Shaping a nanobody against a plant glutaredoxin

This site on a flowering-plant glutaredoxin poses a problem of mixed chemistry. Its helical surface sets nonpolar side chains beside charged ones, and next to it runs a tail rich in alanine and serine. A binder has to cover the greasy parts without stranding polar groups away from water.

Target sequence: MAMNKAKELVSTNPVVVFSKTSCPFCVKVKQLLNQLGAKYTTVELDTEKDGGEIQSALHEWTGQRTVPNVFIGGNHIGGCDKTTGMHQEGKLVPLLADAGAVASASASA

Starting nanobody, 119 residues: EVQLVESGGGLVQAGGSLRLFCAASGFTFSAAMMAWLRQAPGKRREWVALITSRGRTLYAKSVKDRFTISRDNAKNTVSLQMNSLKPEDTAIYFCAKYSKINGLPDLSWGQGTQVTVSS

The two are predicted to dock like this:
Amino acid sequence: MAMNKAKELVSTNPVVVFSKTSCPFCVKVKQLLNQLGAKYTTVELDTEKDGGEIQSALHEWTGQRTVPNVFIGGNHIGGCDKTTGMHQEGKLVPLLADAGAVASASASA
Amino acid sequence: EVQLVESGGGLVQAGGSLRLFCAASGFTFSAAMMAWLRQAPGKRREWVALITSRGRTLYAKSVKDRFTISRDNAKNTVSLQMNSLKPEDTAIYFCAKYSKINGLPDLSWGQGTQVTVSS
Repeated sequence: MAMNKAKELVSTNPVVVFSKTSCPFCVKVKQLLNQLGAKYTTVELDTEKDGGEIQSALHEWTGQRTVPNVFIGGNHIGGCDKTTGMHQEGKLVPLLADAGAVASASASA
Repeated sequence: EVQLVESGGGLVQAGGSLRLFCAASGFTFSAAMMAWLRQAPGKRREWVALITSRGRTLYAKSVKDRFTISRDNAKNTVSLQMNSLKPEDTAIYFCAKYSKINGLPDLSWGQGTQVTVSS
């Protein structure tokens, strides 16, 4: 079931970005994570066979219909605005470090 | 109640050095991830450096190899050694305590200390 797949991905990976390849906000979130040297797992819902079912499960689980849909350390963060907002408040890098997603690379301000 | 008091700021010429200190109280310091952030005039607050409870450090690219964060768990202090200072390092520097509230990040920070780097 797509719900179990989504929950397993989130629980087994430090950062999961549910994304679509055509989504500019998804690109922005990935660029930010790359800039910070973060390790993340991407699920491209527009190329996944069960992408629609996964997106519906995420909506049921978190209340969020949209992509990007970001999870860090098993916790729902939100979309592009929430993720970039956390970074602007200085909260994102500490959260990534706490989740084990930033290992040895320098982070950009 | 969490209290963070920054000190050690001042006016310094480019290429110079400065050491910031943060006195912490109101929480179990040795278990906390601590950070320094800065805010330049007209700019957003940005992350500068962090140190985990186990002593692991991370730095923003703009300050890596010039700044060193350290902690002293016996004195409940965090320090930021700043070398090779540049005018773009001019900012108010904030010491911060990281915590998670319901799985979401939260930062407590002090009033900050001004660092001014003249050319």

All structures and effects described here are computed predictions for the interface, not measurements. Residues are numbered sequentially along each chain, not by an antibody scheme. Each variant is made from, and compared with, the best design so far, called the parent.

How does the L58I/Y98F variant compare with the parent in predicted affinity?

Result: It outperforms the parent, and both swaps are kept. In CDR3, Phe98 rests against the target's Pro94, Leu95 and Asp98 as tyrosine did, but gives up the hydrogen bond to Asp98. Binder Lys100 gains contact with target Leu95, while Ile58 in CDR2 still meets target Val102. The ring may matter more than its hydroxyl on this partly nonpolar patch, though neither swap can be credited alone.

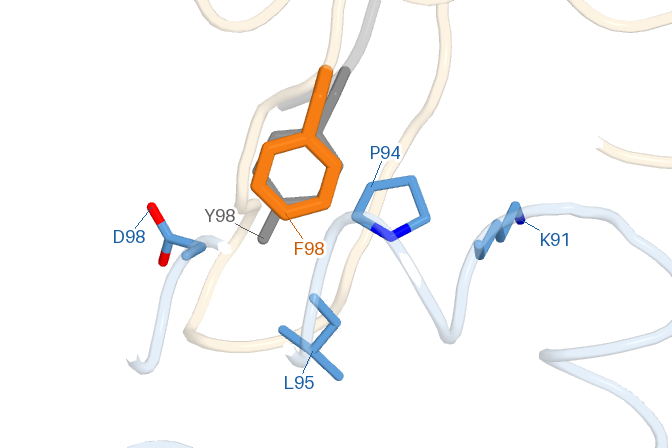
Y98F, with the old side chain in gray, the new one in orange, and target Lys91, Pro94, Leu95 and Asp98 in blue. Here and below, any dashes link polar atoms that lie close in one sampled model; the description keeps to bonds found in a majority of the models.

Does predicted binding rise after I101R?

Result: No, it stays about flat, and the parent is retained. Neither isoleucine nor arginine makes lasting contact with the target from this CDR3 position, which probably explains why adding a charge matters so little.

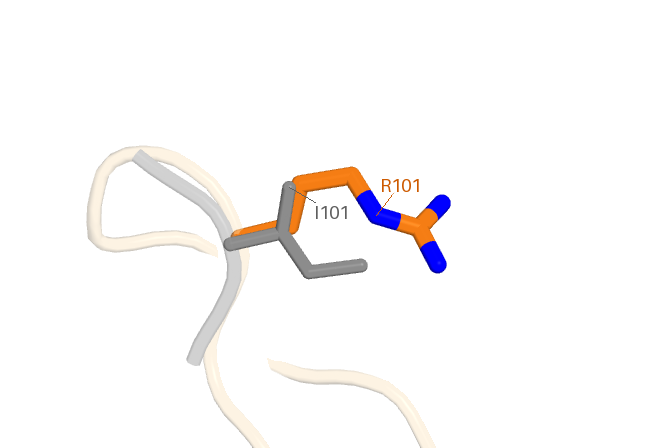
I101R, with no target residue near enough to be drawn.

What is the expected effect of G103P/L107I on binding?

Result: It is expected to diminish binding greatly, so the parent stays. In the parent's CDR3, Gly103 grazes target Asn75 and Leu95, and Leu107 lies against target Lys91. The variant cannot be placed reliably, so its contacts are unknown. Proline restricts the backbone and isoleucine branches close to it, and either could distort the loop.

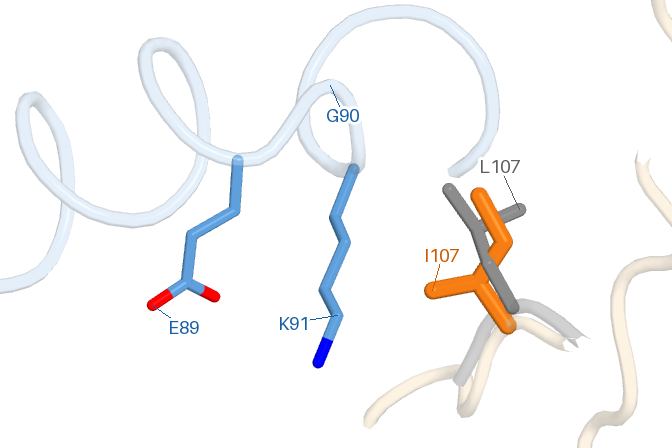
L107I beside target Glu89, Gly90 and Lys91.

What happens to binding if L107F is introduced?

Result: Predicted binding increases, and this variant becomes the parent. The CDR3 side chain trades contact with target Lys91 for Pro94, and the binder's framework Trp47 gains target Gly90 and Pro94. Aromatic rings pack well against proline, which may outweigh what is lost: binder Met33 and Leu50 let go of target Ala97, and Met33 also leaves Asp98.

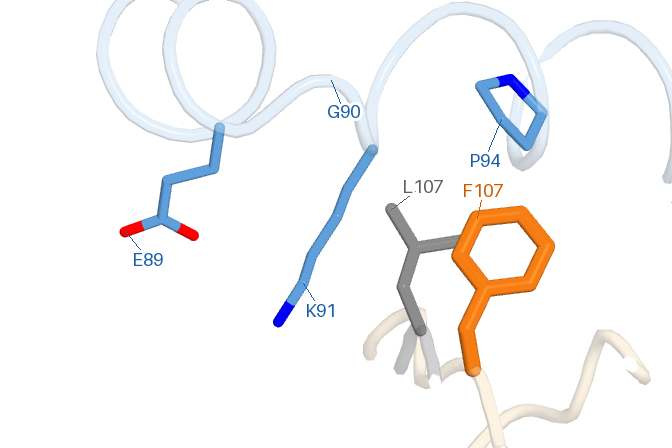
L107F beside target Glu89, Gly90, Lys91 and Pro94.

Is complex formation favoured or disfavoured by L50V/P105V?

Result: Strongly disfavoured in the prediction, and neither swap is kept. The parent's Leu50, in CDR2, touches target Pro94, while its Pro105, in CDR3, nestles among target Met86, Lys91 and Leu95. No dependable binding geometry emerges for the variant. Valine shortens the first side chain and removes the ring at the second, so lost reach or a looser loop could be responsible.

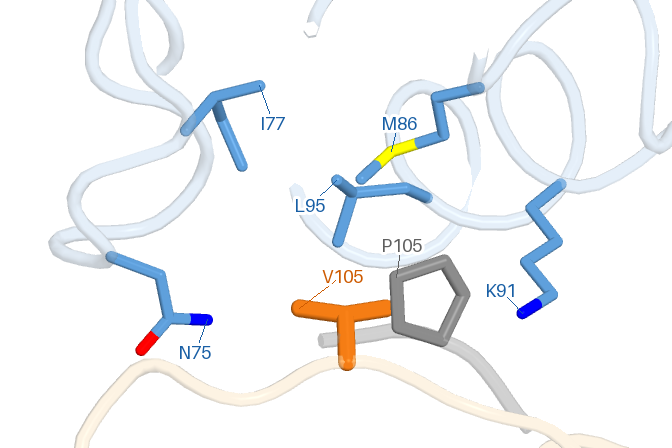
P105V among target Asn75, Ile77, Met86, Lys91 and Leu95.

How does L50Y/G103S compare with the parent in predicted affinity?

Result: It falls far short and is set aside. Its position on the target is uncertain. Tyrosine may be too bulky where binder Leu50 meets target Pro94, or serine may constrain CDR3 where Gly103 skims target Asn75, Ile77 and Leu95.

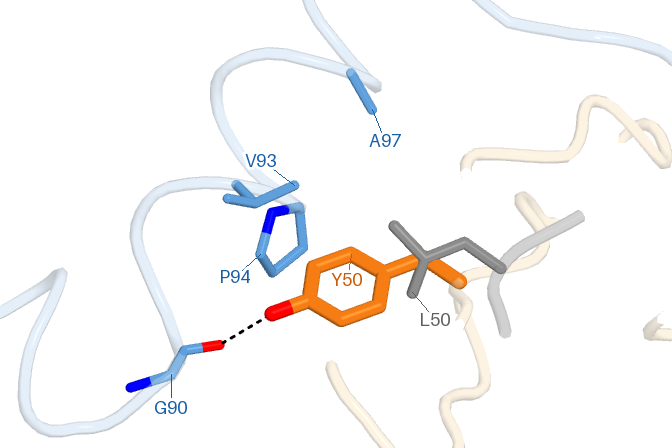
L50Y beside target Gly90, Val93, Pro94 and Ala97.

Does predicted binding rise after F98W/F107L?

Result: No, it falls sharply, and the parent stands. Binder Trp98 touches the same target residues as phenylalanine did. Leu107 moves back to target Gly90 and Lys91, leaving Pro94, and binder Trp47 loses Gly90 and Pro94. New contacts, including a hydrogen bond from binder Arg44 to target Gln88, do not compensate. Undoing L107F probably explains part of the loss, and the larger ring at 98 may add to it.

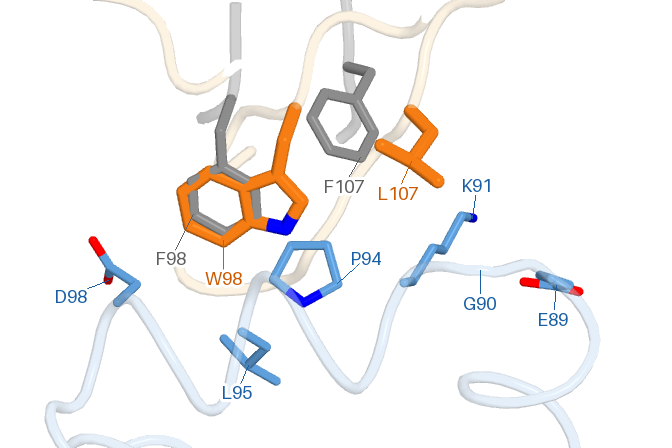
F98W/F107L with target Gly90, Lys91, Pro94, Leu95 and Asp98.

What is the expected effect of K100L on binding?

Result: It is expected to have essentially no effect, and lysine stays. In CDR3, Lys100 forms a salt bridge with target Asp98 and leans on Leu95. Leucine only brushes these and target Asn75, while binder Met33 picks up Asp98. The bridge may be worth little overall, as is common when charges are also well satisfied by water.

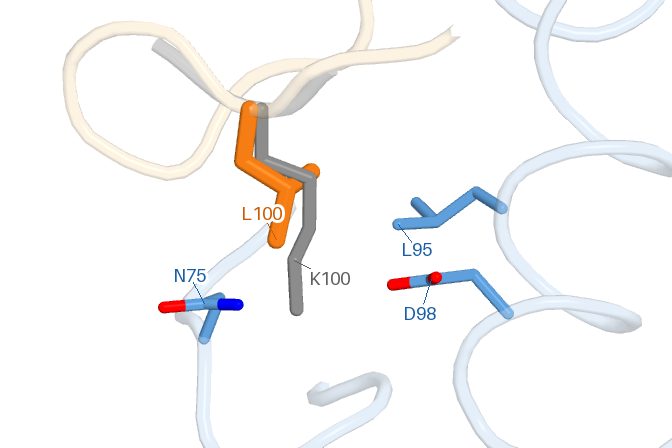
K100L near target Asn75, Leu95 and Asp98.

What happens to binding with F98Y/K100H?

Result: Predicted binding decreases steeply, and both swaps are dropped. Both CDR3 positions face target Leu95 and Asp98 in the parent, but the variant has no trustworthy placement. Since leucine is tolerated at 100, losing the salt bridge seems an insufficient explanation. A restored hydroxyl and a rigid, polar histidine may fit poorly together.

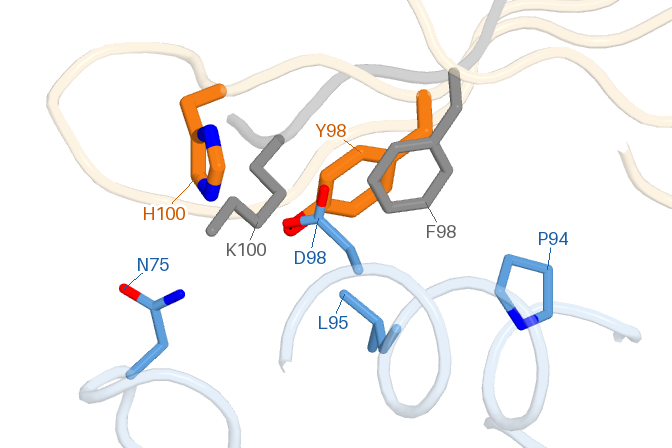
F98Y/K100H near target Asn75, Pro94, Leu95 and Asp98.

Is complex formation favoured or disfavoured by L50W/R56Y?

Result: It is predicted to be heavily disfavoured, leaving the parent unchanged. In the parent's CDR2, Leu50 meets target Pro94 and Arg56 hydrogen-bonds to the backbone of target Val102. Tryptophan could crowd the helix and tyrosine could miss that bond, but the modelled complex is too uncertain to tell.

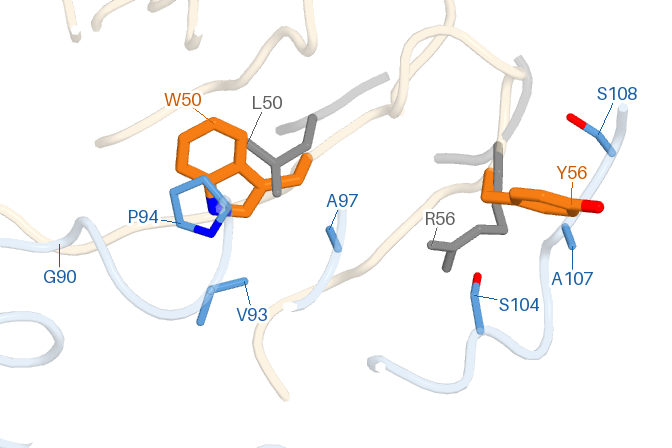
L50W/R56Y with target Val93, Pro94, Ala97, Ser104 and Ala107.

How does T52D/I58L compare with the parent in predicted affinity?

Result: It falls short and is not kept. In CDR2, position 52 has no persistent target contact before or after, and position 58 shifts from target Ala97 to Val102. Binder Gly55 and Thr57 even gain backbone hydrogen bonds to the target's tail, so the contacts do not explain the decline.

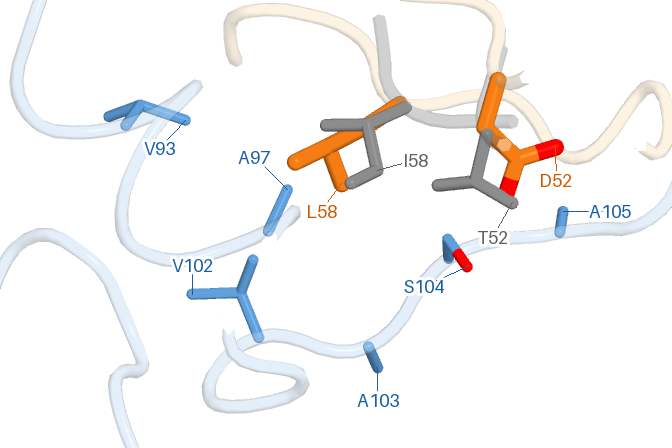
T52D/I58L with target Val93, Ala97 and Val102 through Ala105.

Does predicted binding rise after L50Y/Y59E?

Result: No, it falls a long way, and the parent remains. These CDR2 swaps enlarge the side chain beside target Pro94 and put a charge where Tyr59 lightly touches target Ser106 and Ala107. The new contacts cannot be established. Every variant with an aromatic residue at 50 fares badly, suggesting limited room, although each carries a second swap.

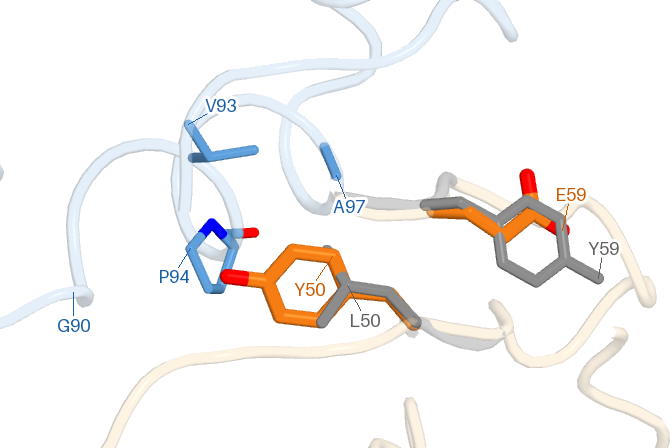
L50Y/Y59E laid onto the parent's pose, with target Gly90, Val93, Pro94 and Ala97.

What is the expected effect of G103S/F107L on binding?

Result: It is expected to diminish binding, so neither swap carries forward. In CDR3, Ser103 settles against target Asn75, while Leu107 again exchanges target Pro94 for Gly90 and Lys91. Binder Met33 and Leu50 recover target Ala97, but Trp47 loses target Gly90 and Pro94. This largely reverses the contact changes of L107F, which could account for the drop without any penalty from serine.

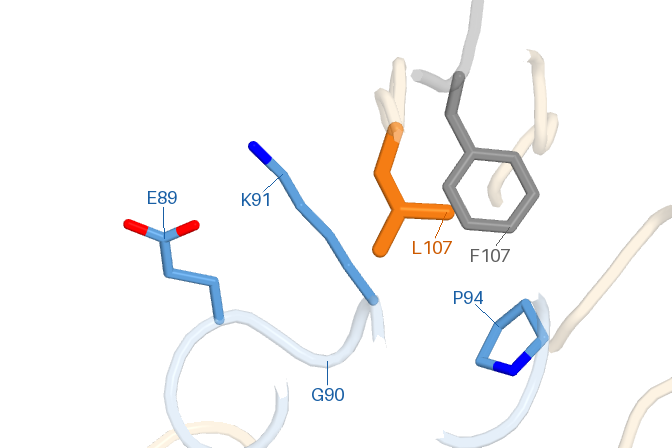
F107L beside target Glu89, Gly90, Lys91 and Pro94.

What happens to binding if R56S/L104I is introduced?

Result: Predicted binding decreases greatly, and the parent is retained. Ser56 in CDR2 loses arginine's hydrogen bond to target Val102, presumably for lack of reach, and only grazes target Ser104. In CDR3, Ile104 gives up a faint contact with target Met86. Binder Trp47 also slips off target Pro94, so the damage may extend beyond the swapped positions.

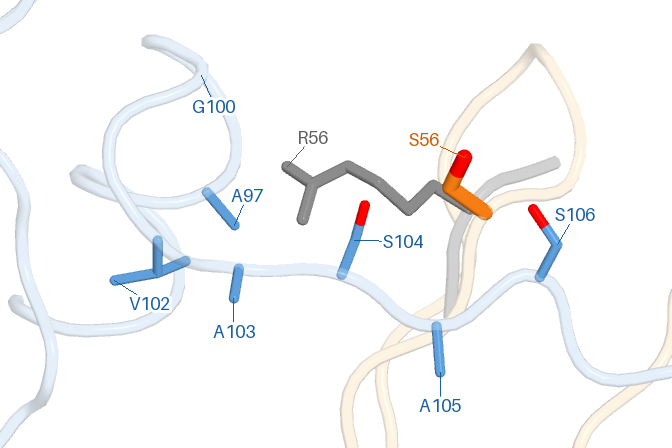
R56S near target Ala97 and Val102 through Ser106.

Is complex formation favoured or disfavoured by T28D/R56K?

Result: Neither; predicted formation is about the same, and the parent stays. Position 28 in CDR1 does not engage the target in either form. Binder Lys56 preserves the hydrogen bond to the backbone of target Val102, and binder Ile58 gains contact with that residue. A long, positively charged donor seems to serve at 56, whether lysine or arginine.

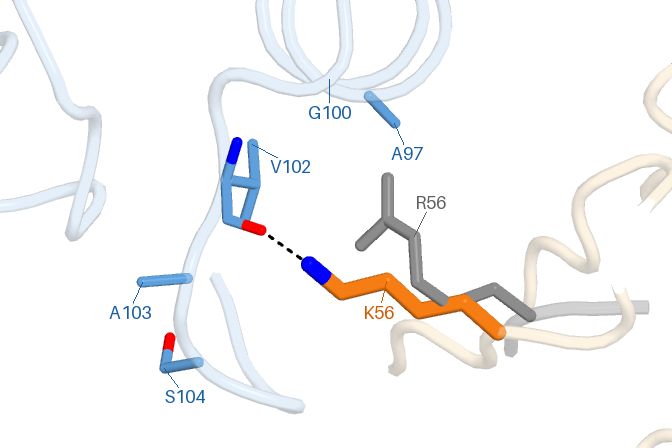
R56K near target Ala97, Gly100, Val102, Ala103 and Ser104.

How does M33V/T57Y compare with the parent in predicted affinity?

Result: It falls well below the parent, a large loss, and is discarded. Met33 in CDR1 reaches target Pro94 in the parent, whereas Thr57 in CDR2 has no regular partner. Valine may be too short, or tyrosine may disturb the target's tail. Without a reliable model of the complex, both remain conjectures.

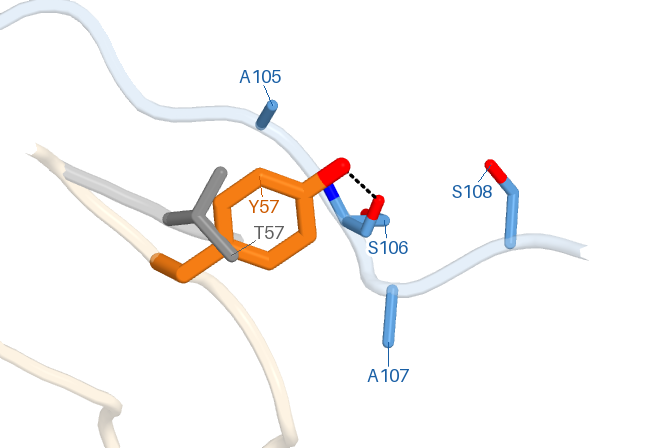
T57Y beside target Ala105, Ser106, Ala107 and Ser108.

Does predicted binding rise after M33L/P105L?

Result: No, it falls sharply, and the parent stands. Leu33 in CDR1 meets target Ala97 and Asp98 instead of Pro94. Leu105 in CDR3 keeps target Leu95 but loses Met86 and Lys91, and binder Trp47 comes away from target Gly90 and Pro94. Both swaps remain nonpolar, which suggests that shape matters here as well as greasiness.

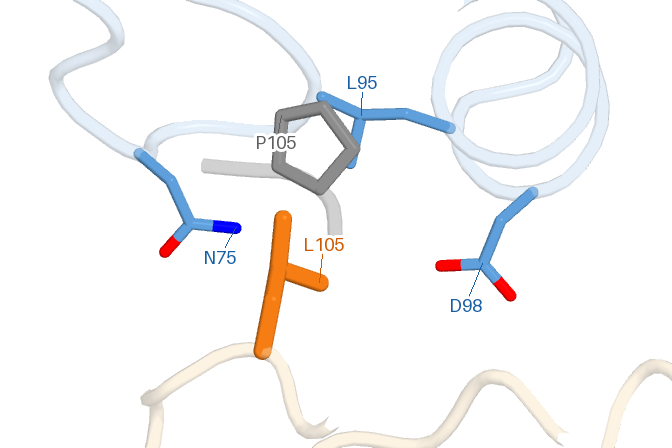
P105L, with the parent laid onto the variant's pose, near target Asn75, Leu95 and Asp98.

What is the expected effect of Y59H/D106S on binding?

Result: It is expected to enhance binding, and both swaps are kept. Where Tyr59 in CDR2 only skims the tail, His59 forms backbone-to-backbone hydrogen bonds with target Ala105 and Ala107. Binder Ile58 gains target Val102 and Ser106, and Met33 regains target Asp98. Because the new bonds use the main chain, any help from histidine is probably indirect. Binder position 106, in CDR3, makes no stable contact either way, but removing its charge could also contribute.

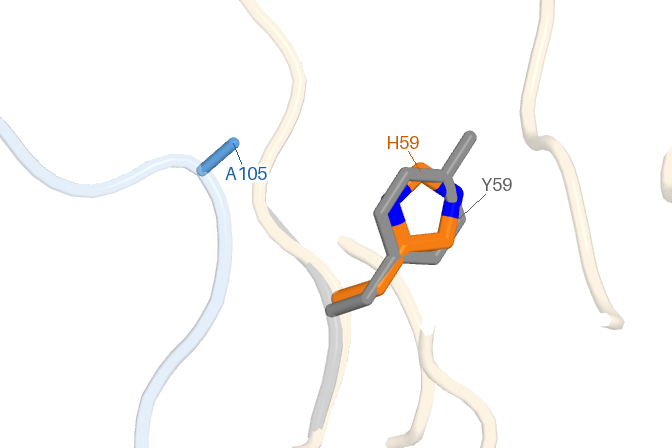
Y59H beside target Ala105.

The best design overall carries L58I/Y59H/Y98F/D106S/L107F. It is predicted to bind far better than the starting nanobody, and its interface is modelled with confidence.

Final sequence: EVQLVESGGGLVQAGGSLRLFCAASGFTFSAAMMAWLRQAPGKRREWVALITSRGRTIHAKSVKDRFTISRDNAKNTVSLQMNSLKPEDTAIYFCAKFSKINGLPSFSWGQGTQVTVSS

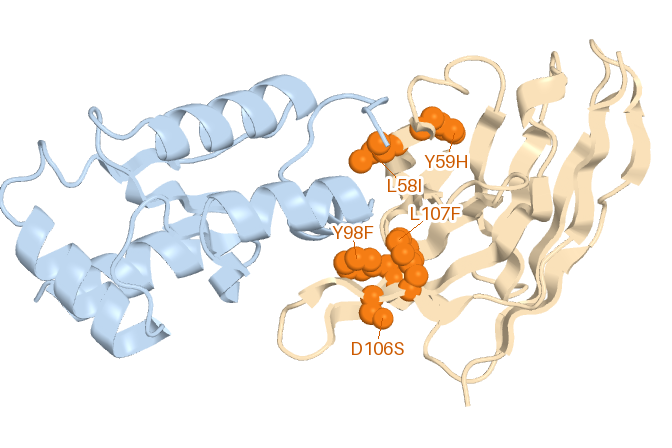
The whole final complex, with the target in pale blue, the binder in pale orange and the side chains that differ from the start as orange spheres.

The predictions favour a binder that surrounds the target's Pro94 and its helical neighbours with well-fitted nonpolar side chains. The binder's Met33, Trp47, Leu50, Phe98 and Phe107 do this, while its Pro105 covers target Met86, Lys91 and Leu95. Phenylalanine at 107 is the only gain isolated by a single swap, so preferences drawn from paired swaps are less certain. Along the target's tail, the predictions favour hydrogen bonds to the backbone, from a long donor such as arginine or lysine at binder position 56 and from the main chain of His59, with Ile58 packing alongside.

Binder positions 28, 100 and 101 tolerate aspartate, leucine and arginine respectively, with no predicted gain. The changes to avoid, on this evidence, are shrinking or enlarging Leu50, replacing Met33 or Pro105 with branched side chains, shortening residue 56 to serine, putting proline at 103, enlarging Phe98 and returning to leucine at 107.